Sequence changes in a minibinder against ribosomal protein uL30m

The target was large ribosomal subunit protein uL30m from Saccharomycetales.

Target sequence: MWYRVTQVRSTIGLPKKLRNTALAMGLKKRGNVVYQKVNAANAGQILTLKELVDVQLVDQALTREEERLLRRNPKGYSVEASA

Starting binder: SRLRELRRRIARSRFRSYEELEAAAAELAEEAEREGAPRETRQVIAELVRAIRDSRRRGRSERTLRQYRKILLAMLKVLQ

Here is the predicted structure of the unmutated complex.
């Protein structure tokens, strides 16, 4: 299980703790998507950033290219639905 | 187990209020204590309960409520 974390707000003007937590997760600007393993430490970081991110529980971490293809509606078939 | 049942109930819940979410998080905290969960995990759950309570007092949005539900479900995964 993975957290798919999307930054939906900028960290500009926020306390250092919030900025540092976002940077530690790899969230540098609005629109960034990162995957984090489900564990207590990562859950705590997401909790700290609750107002700045959107979180989704997913079974598999996608590469950057796979994420891009998923969002662009790939030619010929869906990557996310195999059922 | 009681954690598995709690997880199932939370997954089915729509959580239309912070009160419902806070109660579920408090129950998770009690179960984590009962099962002797690691200190780090218990601390994060305690932070979750406090954050939900604070958001309720501040009137935070339904979007924030849904984020807490996802975090709560993730805490259940950490405990198994």
């Amino acid at each position: 299980m993975w957290y798919r974390v999307t930054q939906v707000r900028s960290t500009i003007g926020l306390p250092k703790k919030l900025r540092n937590t976002a940077l530690a997760m790899g969230l540098k600007k609005r629109g960034n998507v990162v995957y984090q393993k489900v564990n207590a430490a990562n859950a705590g970081q997401i909790l700290t950033l609750k107002e700045l991110v959107d979180v989704q529980l997913v079974d598999q971490a996608l590469t950057r290219e796979e994420e891009r293809l998923l969002r662009r509606n790939p030619k010929g078939y869906s990557v996310e639905a195999s059922a | 187990s009681r954690l598995r049942e709690l997880r199932r109930r939370i997954a089915r819940s729509r959580f239309r209020s912070y009160e419902e979410l806070e109660a579920a998080a408090a129950e998770l905290a009690e179960e984590a204590e009962r099962e002797g969960a690691p200190r780090e995990t218990r601390q994060v759950i305690a932070e979750l309960v406090r954050a939900i309570r604070d958001s309720r007092r501040r009137g935070r949005s339904e979007r924030t409520l849904r984020q807490y539900r996802k975090i709560l479900l993730a805490m259940l995964k950490v405990l198994q």

All structures and binding outcomes here were computed, and none has been measured.

The first variant carried K70I, in the binder's fourth helix, where Lys70 had touched target Val55 and hydrogen-bonded to its backbone. Owing to K70I, the complex was predicted to strengthen. Ile70 gave up the hydrogen bond but lay against target Val55, Gln56 and Leu57, suggesting that a branched side chain covered this strand better than a flexible, charged one. This became the baseline.

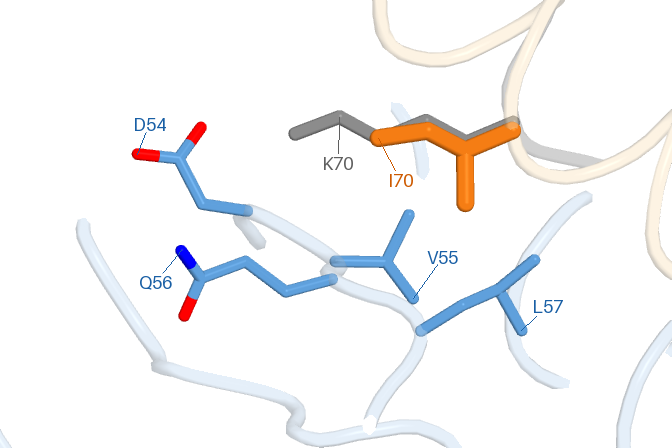
K70I beside target Asp54, Val55, Gln56 and Leu57, with the old side chain gray, the new one orange and target residues blue. Each close-up shows one of several predicted models, with close polar atoms joined by dashes; the text follows the consensus of the predictions, so the two can differ.

Next came E47K, R60K and I70T. Binder Glu47 and Arg60 had only grazed target Leu47 and Glu51, respectively, while Ile70 covered the strand. Given these substitutions, predicted binding stayed about level, and the baseline stood. Lys47 hydrogen-bonded to target Thr48 and the Gly44 backbone, and Lys60 formed a salt bridge with Glu51. Thr70, branched like isoleucine, kept the strand contacts. The added polar bonds brought no net benefit, perhaps because they had to compete with water.

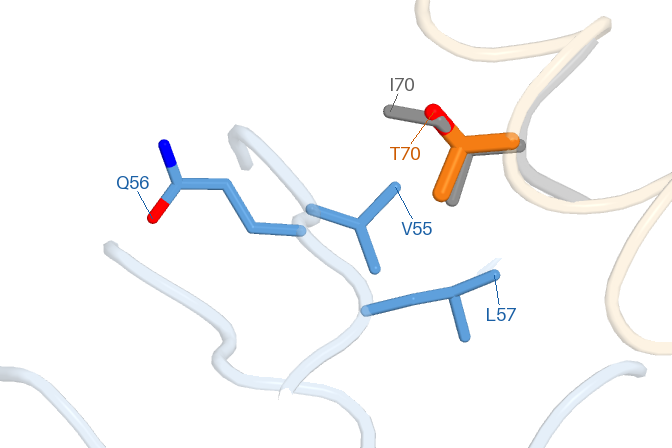
I70T with target Val55, Gln56 and Leu57.

Another variant combined E33R, V44M and A74G. Binder Glu33 had no steady target contact, Val44 in the third helix rested on target Ala40, Ala43 and Gly44, and Ala74 touched Tyr3 and Leu57. The set greatly improved predicted affinity and became the baseline. Met44 reached further along the target helix to Leu47, whereas Arg33 made no lasting contact and Gly74 only brushed the surface. Broader nonpolar coverage and a closer approach allowed by glycine were both plausible causes, but no substitution was tested alone.

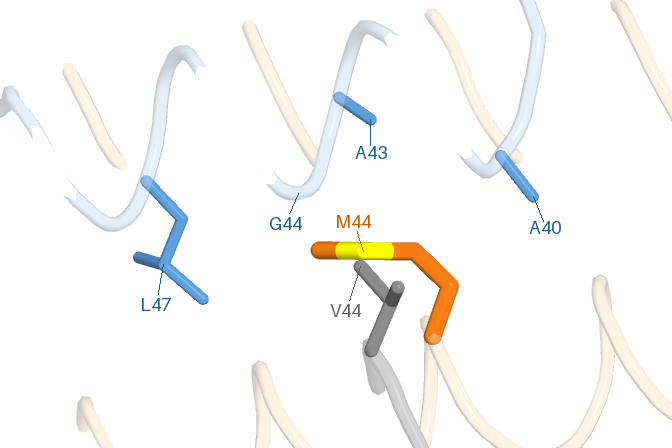
V44M with target Ala40, Ala43, Gly44 and Leu47.

E40P, L48Y and Y68Q were then tried together. Binder Glu40 had touched target Ala40 and bonded to the Ala41 backbone, Leu48 had skimmed Leu47, and Tyr68 had leaned on Leu47 and Lys50. This variant was expected to bind far less strongly and was discarded. No reliable bound arrangement emerged, leaving no new contacts to read. Proline may have disturbed the helix, tyrosine may have crowded position 48, or losing the ring at 68 may have mattered.

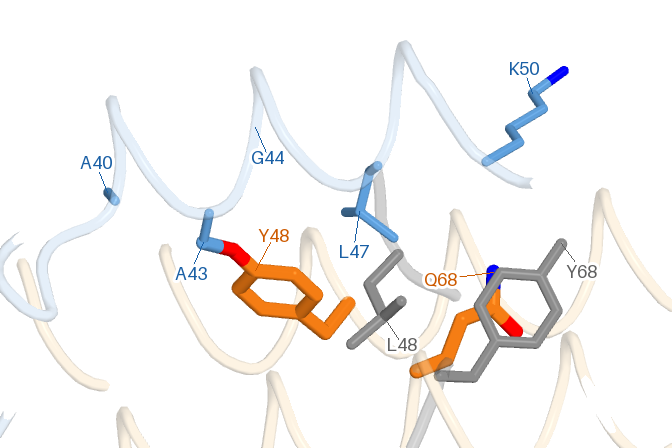
L48Y and Y68Q with target Ala40, Ala43, Gly44, Leu47 and Lys50.

The next combination was Y68D, M75F and K77D. Besides Tyr68, it replaced binder Met75, which sat on target Asn39, Ala40 and Ala43, and Lys77, which touched Met1. As a result, much predicted affinity was lost, and the baseline was kept. Again the binder could not be placed with confidence. A charge beside target Leu47 or a rigid ring in place of Met75 could each have been responsible.

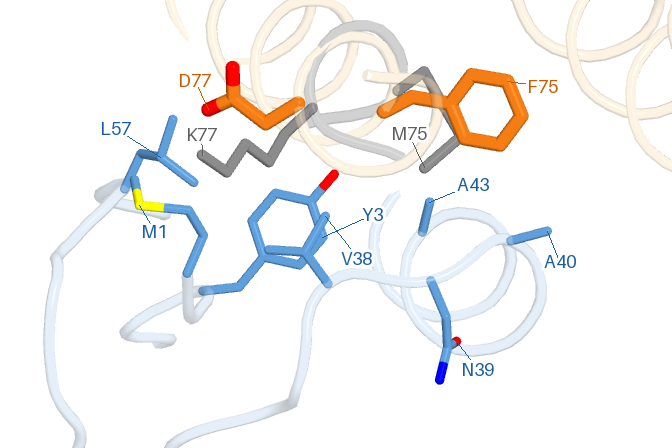
M75F and K77D with target Met1, Tyr3, Val38, Asn39, Ala40, Ala43 and Leu57.

Q67N shortened a binder side chain that had touched target Asp54 and hydrogen-bonded to the backbone of Val53 and Val55. With Q67N, the modelled complex held about as well as before, and the substitution was not adopted. Asn67 kept those backbone bonds and added one to Lys50, while binder Arg63 lost its bonds to the Lys50 and Val53 backbone. Either amide apparently suited this site.

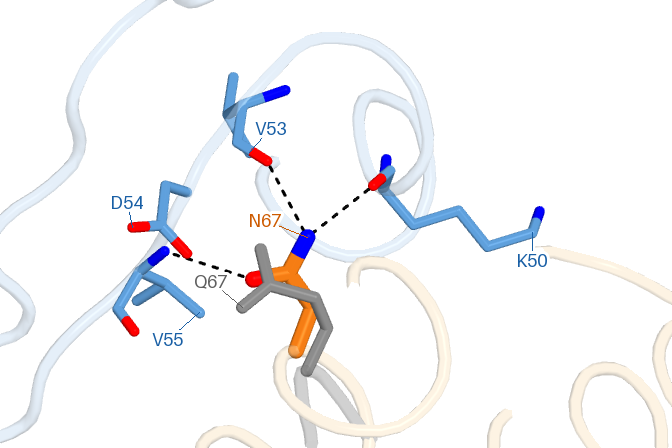
Q67N with target Lys50, Val53, Asp54 and Val55.

Q67N was also combined with A51Y and R58L. Binder Ala51 had touched target Leu47, and Arg58 had sat near the like charge of Lys50. Given these three, predicted binding dropped steeply, and the variant was set aside. Tyr51 reached Leu47 and Lys50, Leu58 made no steady contact, and binder Met44 came away from Gly44 and Leu47. Since Q67N alone was tolerated, the other two were the likelier causes, with the bulky tyrosine possibly wedging the helices apart.

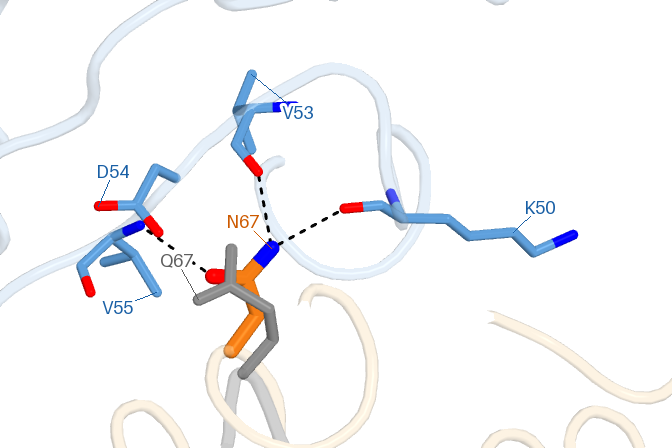
Q67N, in the triple variant, with target Lys50, Val53, Asp54 and Val55.

Y68I, on its own, replaced the binder ring that lay against target Leu47 and Lys50. It sharply weakened predicted affinity and was not kept. Ile68 still touched Leu47 but missed Lys50, and binder Glu40 and Met44 lost contacts along the target helix. Being hydrophobic was evidently not enough here, and a flat ring may have seated the binder better than a branched chain.

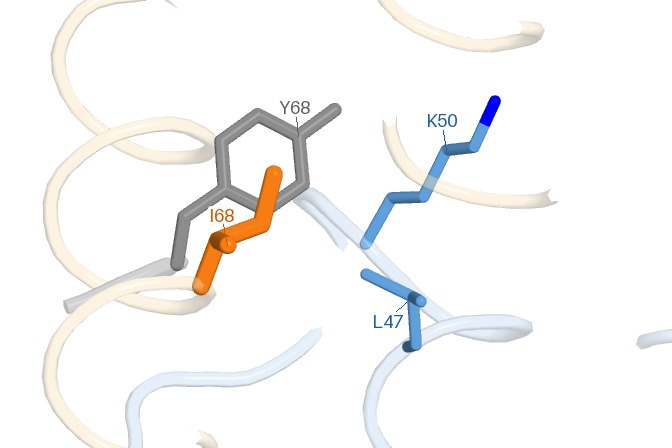
Y68I with target Leu47 and Lys50.

M44E, E47D and R58F followed. In the baseline, binder Met44 spanned the target helix from Ala40 to Leu47, Glu47 touched Leu47, and Arg58 neighboured Lys50. This variant was predicted to bind much less strongly, so the baseline remained. Glu44 touched only Ala40, Asp47 lost steady contact, and Phe58 just grazed Lys50. A carboxylate on a largely nonpolar patch was a likely cost, since charges resist shedding their water.

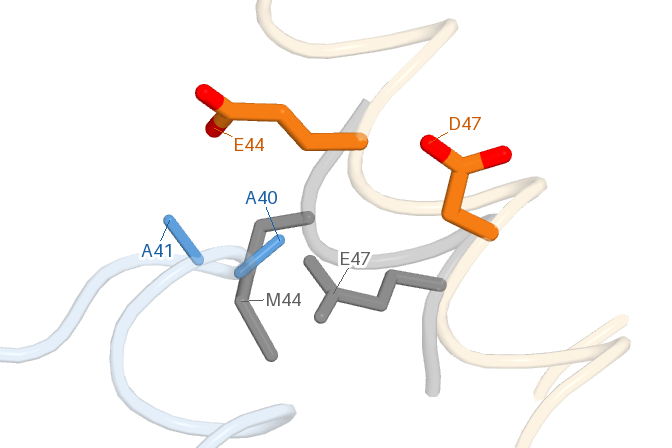
M44E and E47D with target Ala40 and Ala41, the old binder laid onto the new pose.

The following variant carried M44L, E47K and K77Q, changing binder residues that touched the target helix, Leu47 and Met1, respectively. As a result, predicted affinity was essentially neither gained nor lost, and nothing was carried forward. Leu44 retained Ala40 and Ala43, Lys47 stayed on Leu47, and Gln77 stayed on Met1. Leucine thus seemed a workable nonpolar stand-in despite its shorter reach.

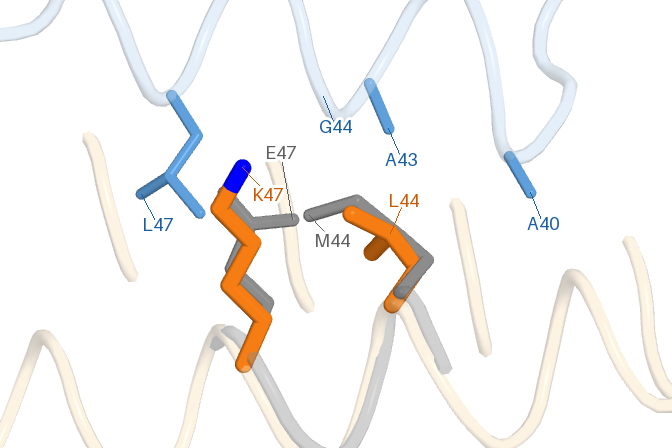
M44L and E47K with target Ala40, Ala43, Gly44 and Leu47.

A51L, R58E and R63F came next. Alongside Ala51 and Arg58, this replaced binder Arg63, which had formed a salt bridge with target Asp54 and hydrogen bonds to the Lys50 and Val53 backbone. Owing to the trio, the modelled complex weakened greatly, and it was rejected. Leu51 still touched Leu47, and Glu58 found no steady partner despite the nearby Lys50. Phe63 lay against Glu51 and Asp54 without arginine's polar bonds, a plausible source of the loss, though not an isolated one.

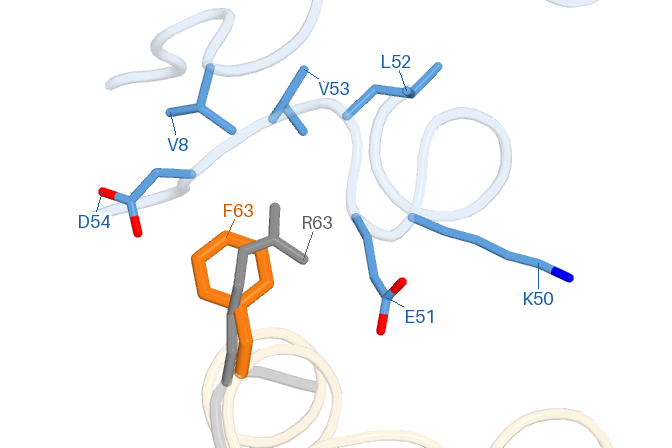
R63F with target Val8, Lys50, Glu51, Leu52, Val53 and Asp54.

E40L, M44A and R63Q altered the binder's contacts with target Ala40 and Ala41, the helix running on to Leu47, and the region around Asp54. Given this set, predicted binding fell a long way, leaving the baseline in place. Leu40 hardly reached Ala40, Ala44 touched only Ala40, and Gln63 merely brushed Asp54. Losing nonpolar coverage and polar anchoring together probably explained the fall.

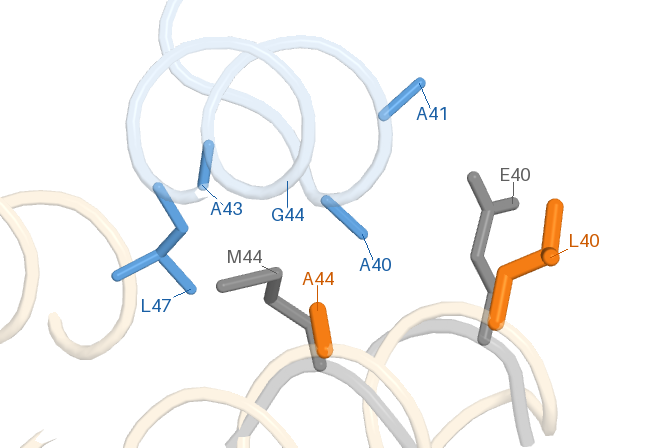
M44A and E40L with target Ala40, Ala41, Ala43, Gly44 and Leu47.

R14F changed a binder loop residue that had no steady contact with the target. It left predicted affinity about where it was and was not retained. Phe14 also lacked a lasting contact, consistent with a position outside the interface.

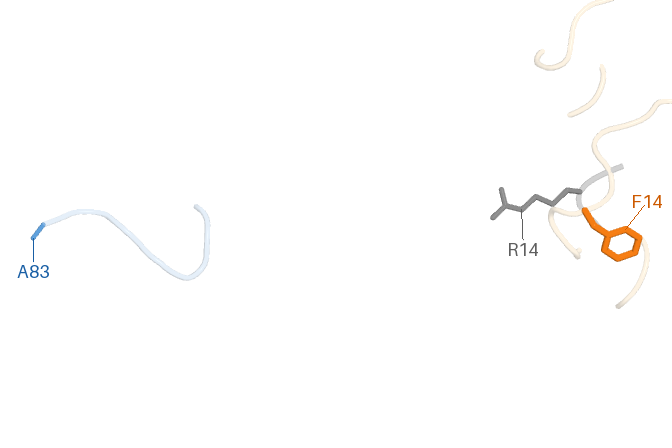
R14F with target Ala83.

E47R, T64I and Y68H were then combined. Binder Glu47 had touched target Leu47, Thr64 had no steady contact, and Tyr68 lay on Leu47 and Lys50. This variant was predicted to bind more strongly, and it became the baseline. Arg47 lay along Gly44 and Leu47 and hydrogen-bonded to Thr48 and the Gly44 backbone. Ile64 met Lys50, while His68 only lightly touched Leu47 and Lys50. Isoleucine may have taken over some of tyrosine's packing while histidine preserved a ring. Binder Lys47 had earlier made similar hydrogen bonds without a net gain, so those bonds could not simply be given the credit.

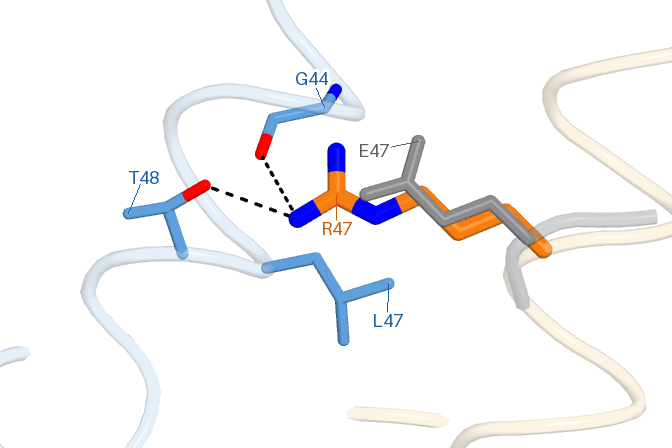
E47R with target Gly44, Leu47 and Thr48.

K77E reversed the charge of a binder residue touching target Met1. As a result, predicted affinity was neither appreciably gained nor lost, and Lys77 was kept. Glu77 made the same contact, suggesting that charge mattered little there.

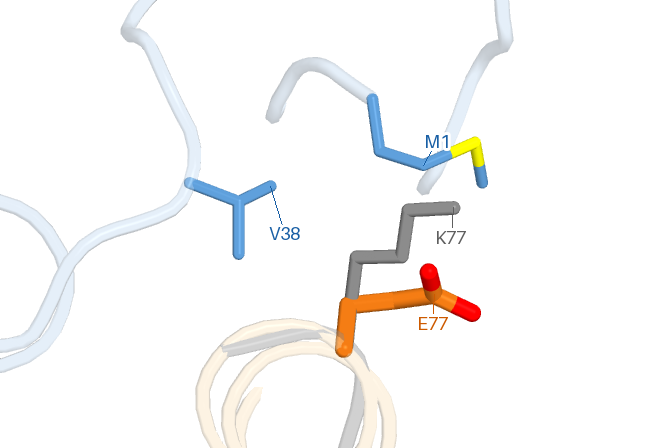
K77E with target Met1 and Val38.

Another variant carried L48Y, Q67E and M75S. Binder Leu48 had touched target Leu47, Gln67 had bonded to the Lys50 and Val53 backbone, and Met75 had covered Ala40 and Ala43. Owing to these substitutions, the complex was predicted to weaken greatly, and the baseline stood. Tyr48 touched Ala43 and Leu47, but binder Met44 lost Gly44 and Leu47. Glu67 lost the backbone bonds and sat near the like-charged Asp54, while Ser75 no longer covered the alanines. Crowding, repulsion and lost packing could all have contributed.

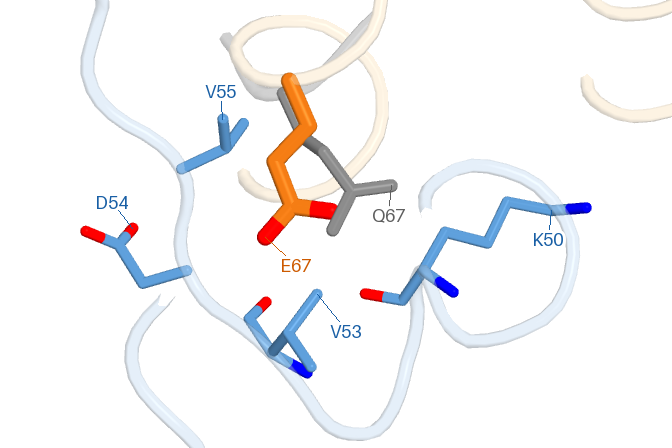
Q67E with target Lys50, Val53, Asp54 and Val55.

The best design carried E33R, V44M, E47R, T64I, Y68H, K70I and A74G, and was predicted to bind far better than the start.

Final binder: SRLRELRRRIARSRFRSYEELEAAAAELAEEARREGAPRETRQMIARLVRAIRDSRRRGRSERILRQHRIILLGMLKVLQ

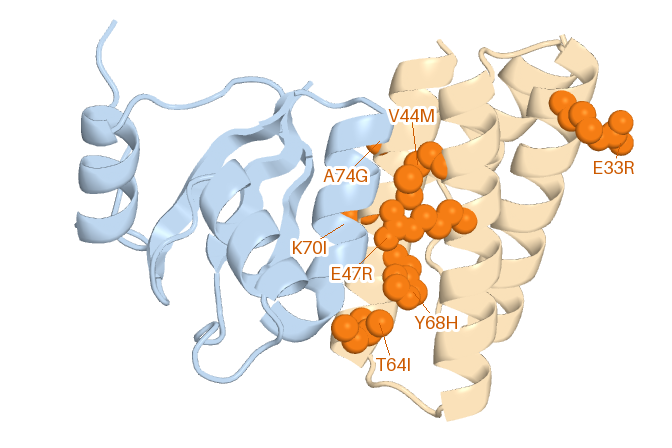
The whole final complex, with the target pale blue, the binder pale orange and side chains that differ from the start as orange spheres.

Overall, the predictions favored nonpolar coverage of the target helix from Ala40 to Leu47, supplied by binder Met44 (or leucine), Leu48, a small Ala51, Ile71 and Met75. On the strand from Val55 to Leu57, they favored a branched residue at binder position 70, with isoleucine the one gain shown in isolation. Between these patches, the target's exposed backbone and acidic Glu51 and Asp54 suited Arg63, an amide at 67 and a positive charge at 60. Arg47, Ile64 and His68 were favored as a group, as were Arg33, Met44 and Gly74, while positions 14 and 77 tolerated change.

The clearest thing to avoid was isoleucine in place of the ring at 68, and glutamine or aspartate there also appeared only in poor variants. Other warnings came solely from combinations and were less certain: small or acidic residues at 44, bulk at 48 or 51, an acid at 67, and replacing Glu40, Arg58, Arg63 or Met75.